The site on this DUF4224 domain-containing protein poses a mixed chemical problem: acidic side chains lie next to leucines, valines and a tyrosine, spread over helices and loops. A binder has to cover the greasy parts without leaving polar groups buried and unpaired.

Target sequence: MIGPVLQFQDLQELCKPGEHPRLATVEAWARKIGLRYTYDGRGGIVTTVDALNAAIGLPAANDGDAYPPDLV

The starting design is a 79-residue helical minibinder: SNRRRAIERLRRVARRLLSNLERGKMTKEKVHIKLYVELKAVKNAFQPARDNMEKLRKAKSKEDIIQVLKDLLKELDKQ

Here is the predicted structure of the unmutated complex.
């Protein structure tokens, strides 16, 4: 099962809250923190929560700790 | 219930993030990122998560993030 996805808007908010940075800025930020991502085909990038947890050094969620799927 | 389990998980995560931030085991930047993700996961089911996402958006310092976590835990303890 694919875990929750972080869309370009989410990554923009993490990169520079309230500023809506352009693709090049968000991409540079993602590379700086070691975040794996893919191009979303709409001029942005997208990633997963698992990739983000790996980038910041946190373990992936397991079944006992995962939020229920209907809340994501 | 799914909502109750989500709230219990959020409480565990928030307590861990607060402890790690206060003890210097995580940077404010990493705590900010993790907290954003956790709040986003439950925002549709739990209004205080949406409120705290707005507070987090405005937070600039370690102390701001500590206060967001403390406020969030206070709301979670009411559940």
């Amino acid at each position: 099962m694919i875990g929750p996805v972080l869309q370009f808007q989410d990554l923009q908010e993490l990169c520079k809250p309230g500023e809506h940075p352009r693709l090049a800025t968000v991409e540079a930020w993602a590379r700086k923190i070691g975040l794996r991502y893919t191009y979303d085909g709409r001029g942005g990038i997208v990633t997963t929560v698992d990739a983000l947890n790996a980038a910041i050094g946190l373990p992936a969620a397991n079944d006992g700790d995962a939020y229920p799927p209907d809340l994501v | 219930s799914n909502r109750r389990r989500a709230i219990e998980r959020l409480r565990r995560v928030a307590r861990r993030l607060l402890s790690n931030l206060e003890r210097g085991k995580m940077t404010k930047e990493k705590v900010h990122i993790k907290l954003y993700v956790e709040l986003k996961a439950v925002k549709n089911a739990f209004q205080p998560a949406r409120d705290n996402m707005e507070k987090l958006r405005k937070a600039k310092s370690k102390e701001d993030i500590i206060q967001v976590l403390k406020d969030l835990l206070k709301e979670l303890d009411k559940q």

All structures and outcomes here come from computational predictions of the interface, not from measurement. Each mutant is compared with the parent sequence, meaning the best design up to that point.

## Mutant 1: positions 3 and 40

With methionine in place of Arg3 and arginine in place of Lys40, the binder is predicted to outperform the starting design. On binder helix 2, Lys40 already forms a salt bridge with the target's Asp10. Arginine keeps it, and also reaches target Leu6 and hydrogen-bonds to the Val5 backbone. On helix 1, Arg3 has no steady contact and Met3 only grazes target Leu71. Arg40 looks the likelier contributor, but the edits are not separated. Both carry forward.

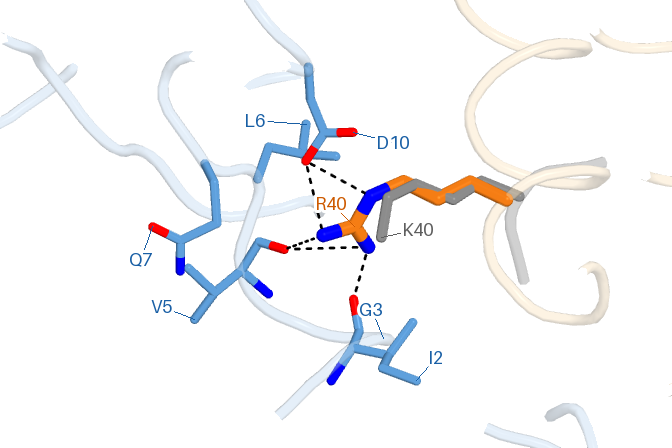
Arginine in place of Lys40 near target Val5, Leu6 and Asp10, with the old side chain gray, the new one orange and target residues blue. Dashes in these pictures mark polar contacts in a single prediction; the discussion ignores those that don't recur across predictions.

## Mutant 2: position 33

Methionine in place of Ile33 produces tighter predicted binding than the parent sequence. This helix 2 residue still lies against target Leu14 and Ile56, while contact with target Leu52 passes to the binder's Val37. A flexible, unbranched chain may settle more easily into this hydrophobic patch. The edit is kept.

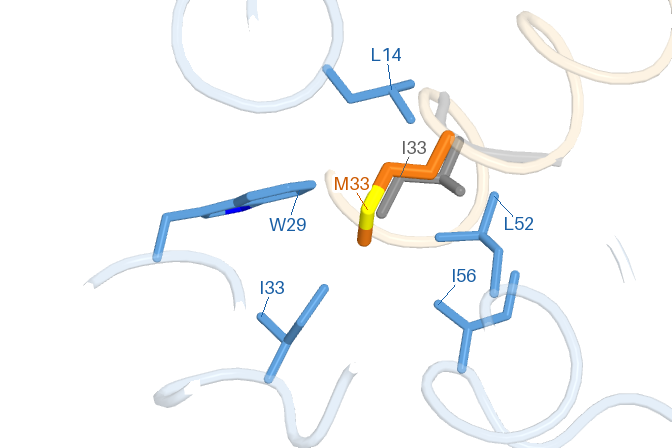
Methionine in place of binder Ile33, with target Leu14, Trp29, Leu52 and Ile56.

## Mutant 3: position 10

With tyrosine in place of Leu10, modelled binding is weaker than in the parent sequence. Leu10, on helix 1, only brushes target Tyr67, and tyrosine finds no steady partner. Binder Asn2 also loses target Pro68 and Asp70, and binder Ala6 loses Tyr67, suggesting that the bulky ring disturbs how the helix sits. Leucine stays.

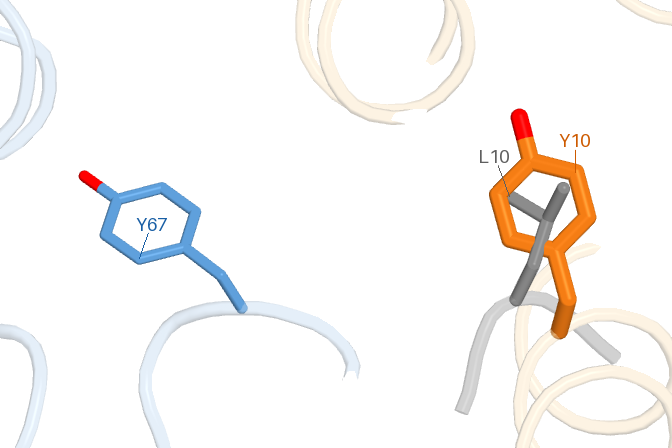
Tyrosine in place of Leu10, with target Tyr67.

## Mutant 4: positions 6 and 40

With glutamate in place of Ala6 and alanine in place of Arg40, predicted affinity falls far below that of the parent sequence. Ala40 is too short for the salt bridge, backbone hydrogen bond and packing that arginine supplies. On helix 1, Glu6 loses alanine's contact with target Tyr67. The binder shifts, and its Asn2 lets go too. Either edit could contribute, and neither is kept.

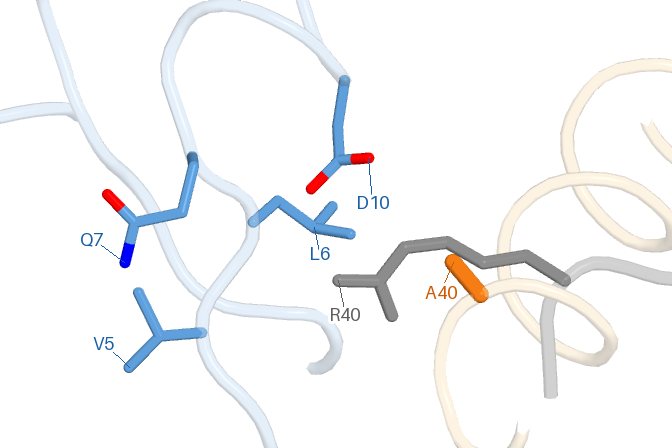
Alanine in place of Arg40, with target Val5, Leu6 and Asp10.

## Mutant 5: positions 2 and 34

Aspartate in place of Asn2 and arginine in place of Lys34 are expected to make the binder less sticky than the parent sequence. Asn2, at the start of helix 1, touches target Pro68 and hydrogen-bonds to Asp70. Aspartate merely skims target Leu71, perhaps because Asp70 repels it. On helix 2, Arg34 rests against target Leu58 as lysine does. The pair is dropped.

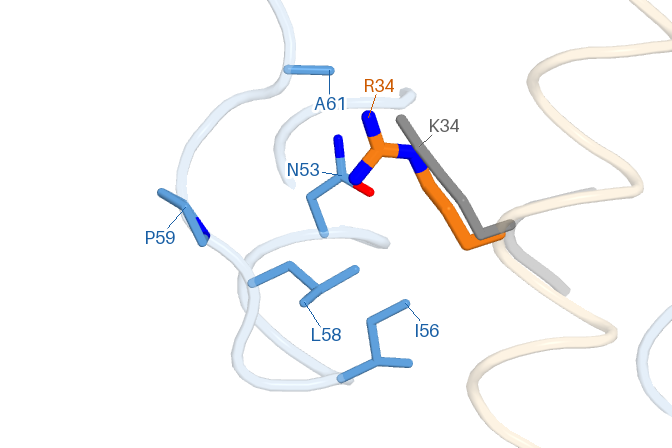
Arginine in place of Lys34, with target Asn53, Ile56 and Leu58.

## Mutant 6: position 36

For the binder carrying glutamate in place of Tyr36, computed association is strongly disfavored relative to the parent sequence. From helix 2, tyrosine hydrogen-bonds to target Asp10 and lies across Asp10, Glu13 and Leu14. The mutant cannot be placed on the target with confidence, so its contacts are unknown. Trading the ring for a negative charge beside two acids is a plausible cause. Tyrosine stays.

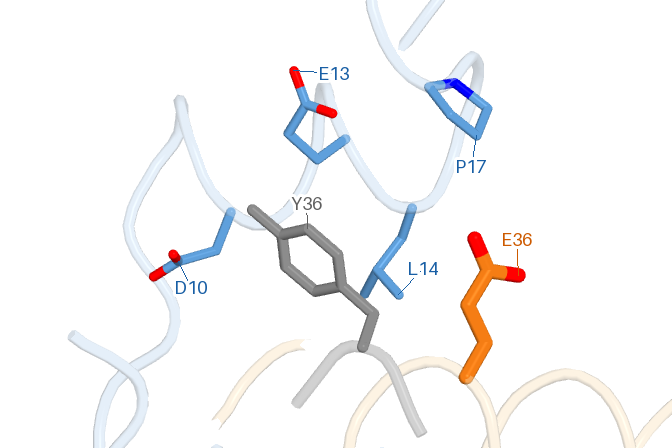
Glutamate in place of Tyr36, with target Asp10, Glu13 and Leu14.

## Mutant 7: position 6

Arginine in place of Ala6 roughly matches the parent sequence in the predictions. Position 6 loses target Tyr67, the binder shifts, and its Asn2 comes away, while its Arg12 gains contact with target Asp65. That gain may offset the losses, or the tip of helix 1 may matter little. The edit is not adopted.

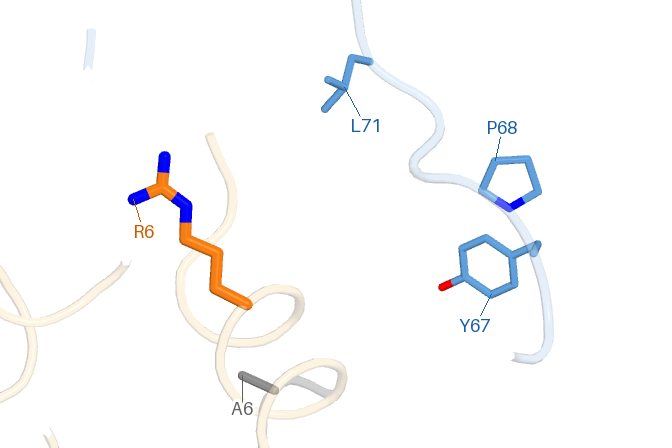
Arginine in place of Ala6, with target Tyr67, Pro68 and Leu71.

## Mutant 8: position 32

Arginine in place of His32 gives tighter modelled binding than the parent sequence. Histidine, on helix 2, scarcely reaches target Pro17. Arginine lies against that proline and hydrogen-bonds to the backbone of target Leu14, probably helped by its length and its guanidinium group's many donors. The hydrogen bond comes and goes in related models, so it may not be the whole explanation. The edit carries forward.

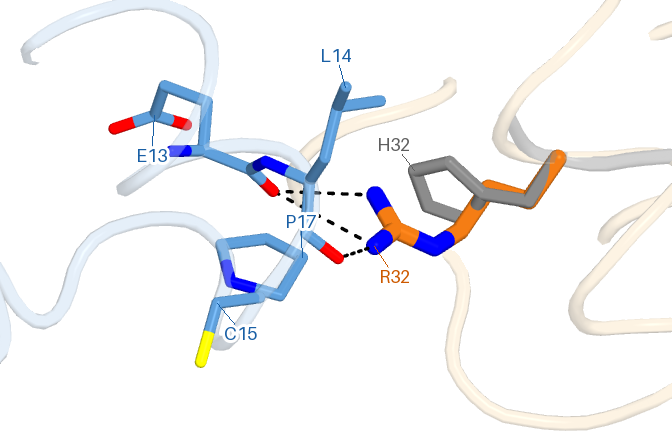
Arginine in place of His32, with target Glu13, Leu14 and Pro17.

## Mutant 9: positions 38 and 57

With aspartate in place of Glu38 and serine in place of Arg57, predicted binding is stronger than in the parent sequence. The shorter acid on helix 2 keeps both its hydrogen bond and its packing with target Tyr67. On helix 3, Arg57 pairs with target Glu13 in the starting design, but in the parent sequence it lies against Pro17 and Gly18. Serine restores a link to Glu13 through a hydrogen bond.

Meanwhile, binder Lys34 loses a hydrogen bond to target Asn53, and binder Val37 loses target Leu52. Shorter side chains may cost less to hold in position, though neither edit can take the credit alone. Both are kept.

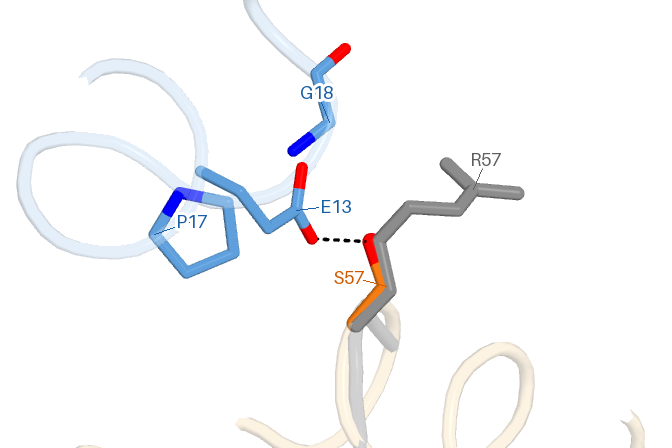
Serine in place of Arg57, with target Glu13, Pro17 and Gly18.

## Mutant 10: positions 10 and 36

With isoleucine in place of Leu10 and histidine in place of Tyr36, computed affinity decreases relative to the parent sequence. Ile10 makes fuller contact with target Tyr67, and binder Arg32 and Val37 regain contacts. His36 still covers target Glu13 and Leu14 but loses Asp10, hydrogen bond included. The smaller ring's short reach may outweigh the gains, although Ile10 could carry its own cost. Neither is kept.

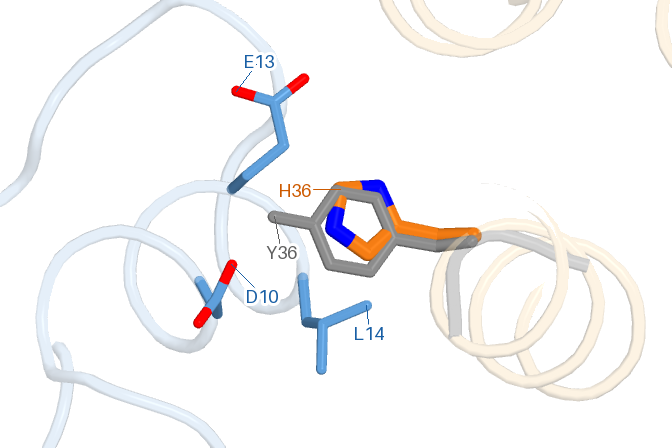
Histidine in place of Tyr36, with target Asp10, Glu13 and Leu14.

## Mutant 11: position 33

Phenylalanine in place of Met33 is predicted to leave the binder about as sticky as the parent sequence. The ring keeps target Leu14 and Ile56 and adds Trp29 and Leu52, while binder Lys30 and Arg32 gain hydrogen bonds to the target backbone. The patch appears to have room for an aromatic group, but the contacts do not explain why no benefit follows. Methionine stays.

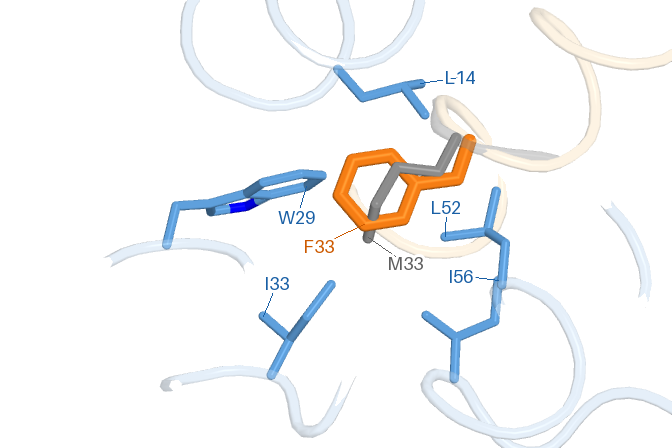
Phenylalanine in place of Met33, with target Leu14, Trp29, Leu52 and Ile56.

## Mutant 12: positions 12 and 38

With tyrosine in place of Arg12 and isoleucine in place of Asp38, modelled association is disfavored relative to the parent sequence. Position 12, on helix 1, only grazes target Asp65 either way. Isoleucine's side chain cannot hydrogen-bond, and it leaves target Tyr67 for Val72. The binder shifts, separating its Asn2 from target Pro68 and its Arg9 from target Asp65. An acid at 38 may help hold this loop in register, though the paired edits leave that uncertain. Both are dropped.

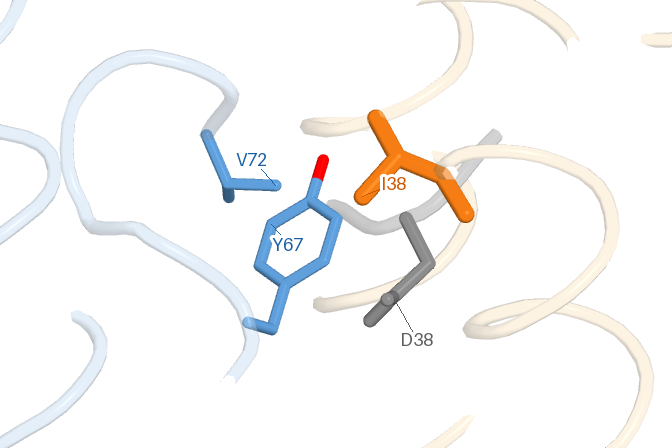
Isoleucine in place of Asp38, with target Tyr67 and Val72.

## Mutant 13: positions 9 and 40

With leucine in place of Arg9 and tyrosine in place of Arg40, the binder is predicted to underperform the parent sequence by a wide margin. Leu9, on helix 1, still touches target Asp65, Ala66 and Tyr67 but loses the hydrogen bond to the Asp65 backbone. Tyr40 adds target Pro4 and hydrogen-bonds to Asp10 and the Val5 backbone, yet cannot form a salt bridge. Binder Val37 trades target Leu6 for Leu52. Removing two positive charges near target acids is a likely cost, and neither edit is kept.

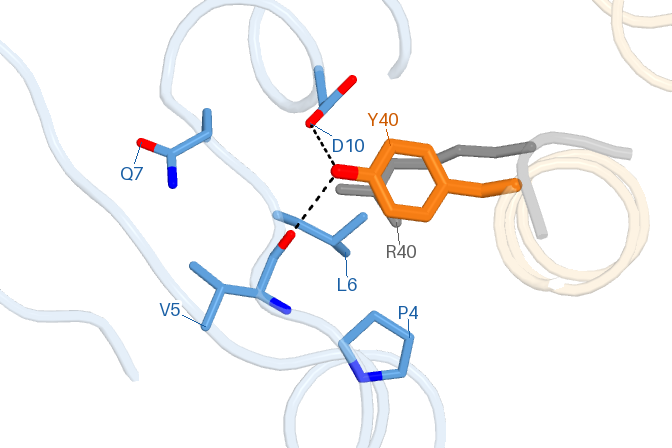
Tyrosine in place of Arg40, with target Pro4, Val5, Leu6 and Asp10.

## Mutant 14: positions 10 and 32

Methionine in place of Leu10 and lysine in place of Arg32 produce much looser predicted binding than the parent sequence. Met10 settles against target Tyr67 and binder Val37 regains target Leu52, but Lys32 hardly reaches target Pro17, and binder Ser57 loses its bond to target Glu13. Charge alone may not suffice at 32, or methionine may disturb helix 1. The contacts do not fully explain so large a drop. Both edits are discarded.

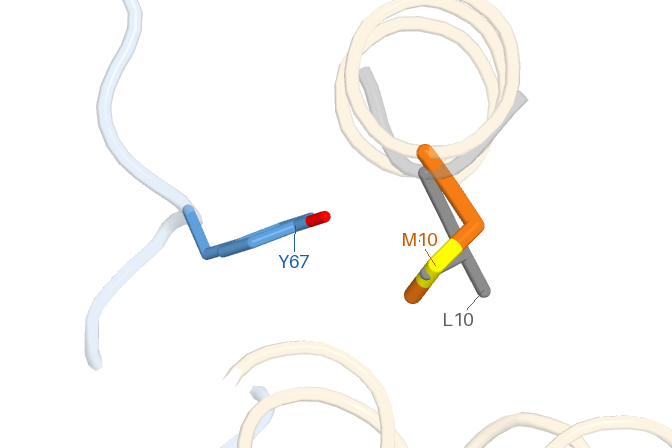
Methionine in place of Leu10, with target Tyr67.

## Mutant 15: positions 9 and 40

With histidine in place of Arg9 and lysine in place of Arg40, computed binding is about as strong as in the parent sequence. His9 loses target Ala66 but keeps Tyr67 and the hydrogen bond to the Asp65 backbone. Lys40 gives up target Val5 and Leu6 but keeps the Asp10 salt bridge. Those polar links may be what matters most here, although binder Met33 and Val37 also gain target Leu52 and could compensate. The parent sequence stands.

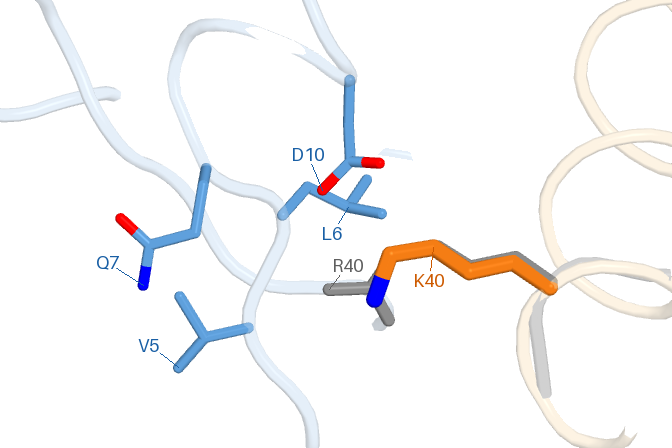
Lysine in place of Arg40, with target Val5, Leu6 and Asp10.

## Mutant 16: positions 9 and 36

With methionine in place of Arg9 and histidine in place of Tyr36, expected affinity drops below that of the parent sequence. Met9 keeps its packing but not the hydrogen bond to the backbone of target Asp65, and His36 again loses target Asp10. Binder Val37 regains target Leu52, which apparently cannot make up for the missing polar links. Neither edit is kept.

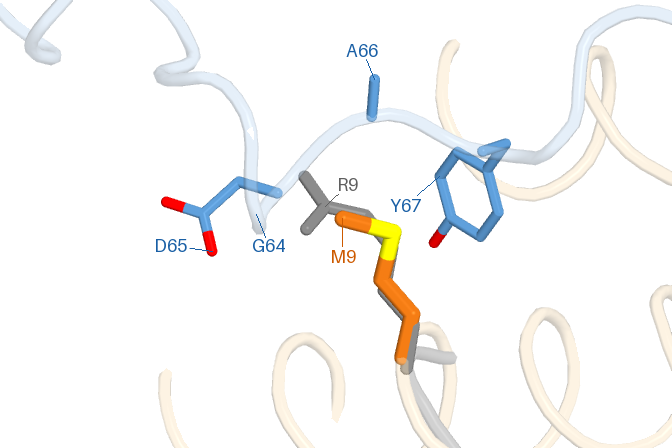
Methionine in place of Arg9, with target Asp65, Ala66 and Tyr67.

## What this target wants

The best design is mutant 9, which carries Met3, Arg32, Met33, Asp38, Arg40 and Ser57. It is predicted to bind far better than the starting design, and its interface is modelled with confidence.

Final sequence: SNMRRAIERLRRVARRLLSNLERGKMTKEKVRMKLYVDLRAVKNAFQPARDNMEKLSKAKSKEDIIQVLKDLLKELDKQ

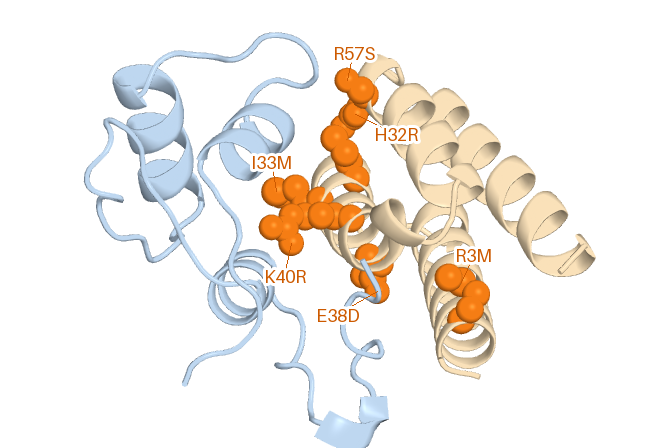
The whole final complex, with the target pale blue, the binder pale orange and side chains that differ from the start as orange spheres.

The predictions favor an interface carried by binder helix 2. For the hydrophobic surface, they prefer methionine or phenylalanine to isoleucine at 33, while the unedited Val37 covers target Leu6 and Val49. Around target Asp10, they favor tyrosine at 36 and a positive side chain at 40. Arginine suits 32, against target Pro17, and an acid suits 38, which meets target Tyr67 alongside binder Ala41 and Val42.

On the flanking helices, the favored designs keep leucine at 10 and a hydrogen-bond donor at 9 for the backbone of target Asp65, and the best has serine at 57 beside target Glu13.

The clearest things to avoid in these predictions are glutamate at 36 and tyrosine at 10, each tested alone. Paired edits also argue against an uncharged residue at 40, histidine at 36, and hydrophobic replacements at 9 or 38. Extra packing alone is no reliable route to better predicted binding, especially when it costs a polar link.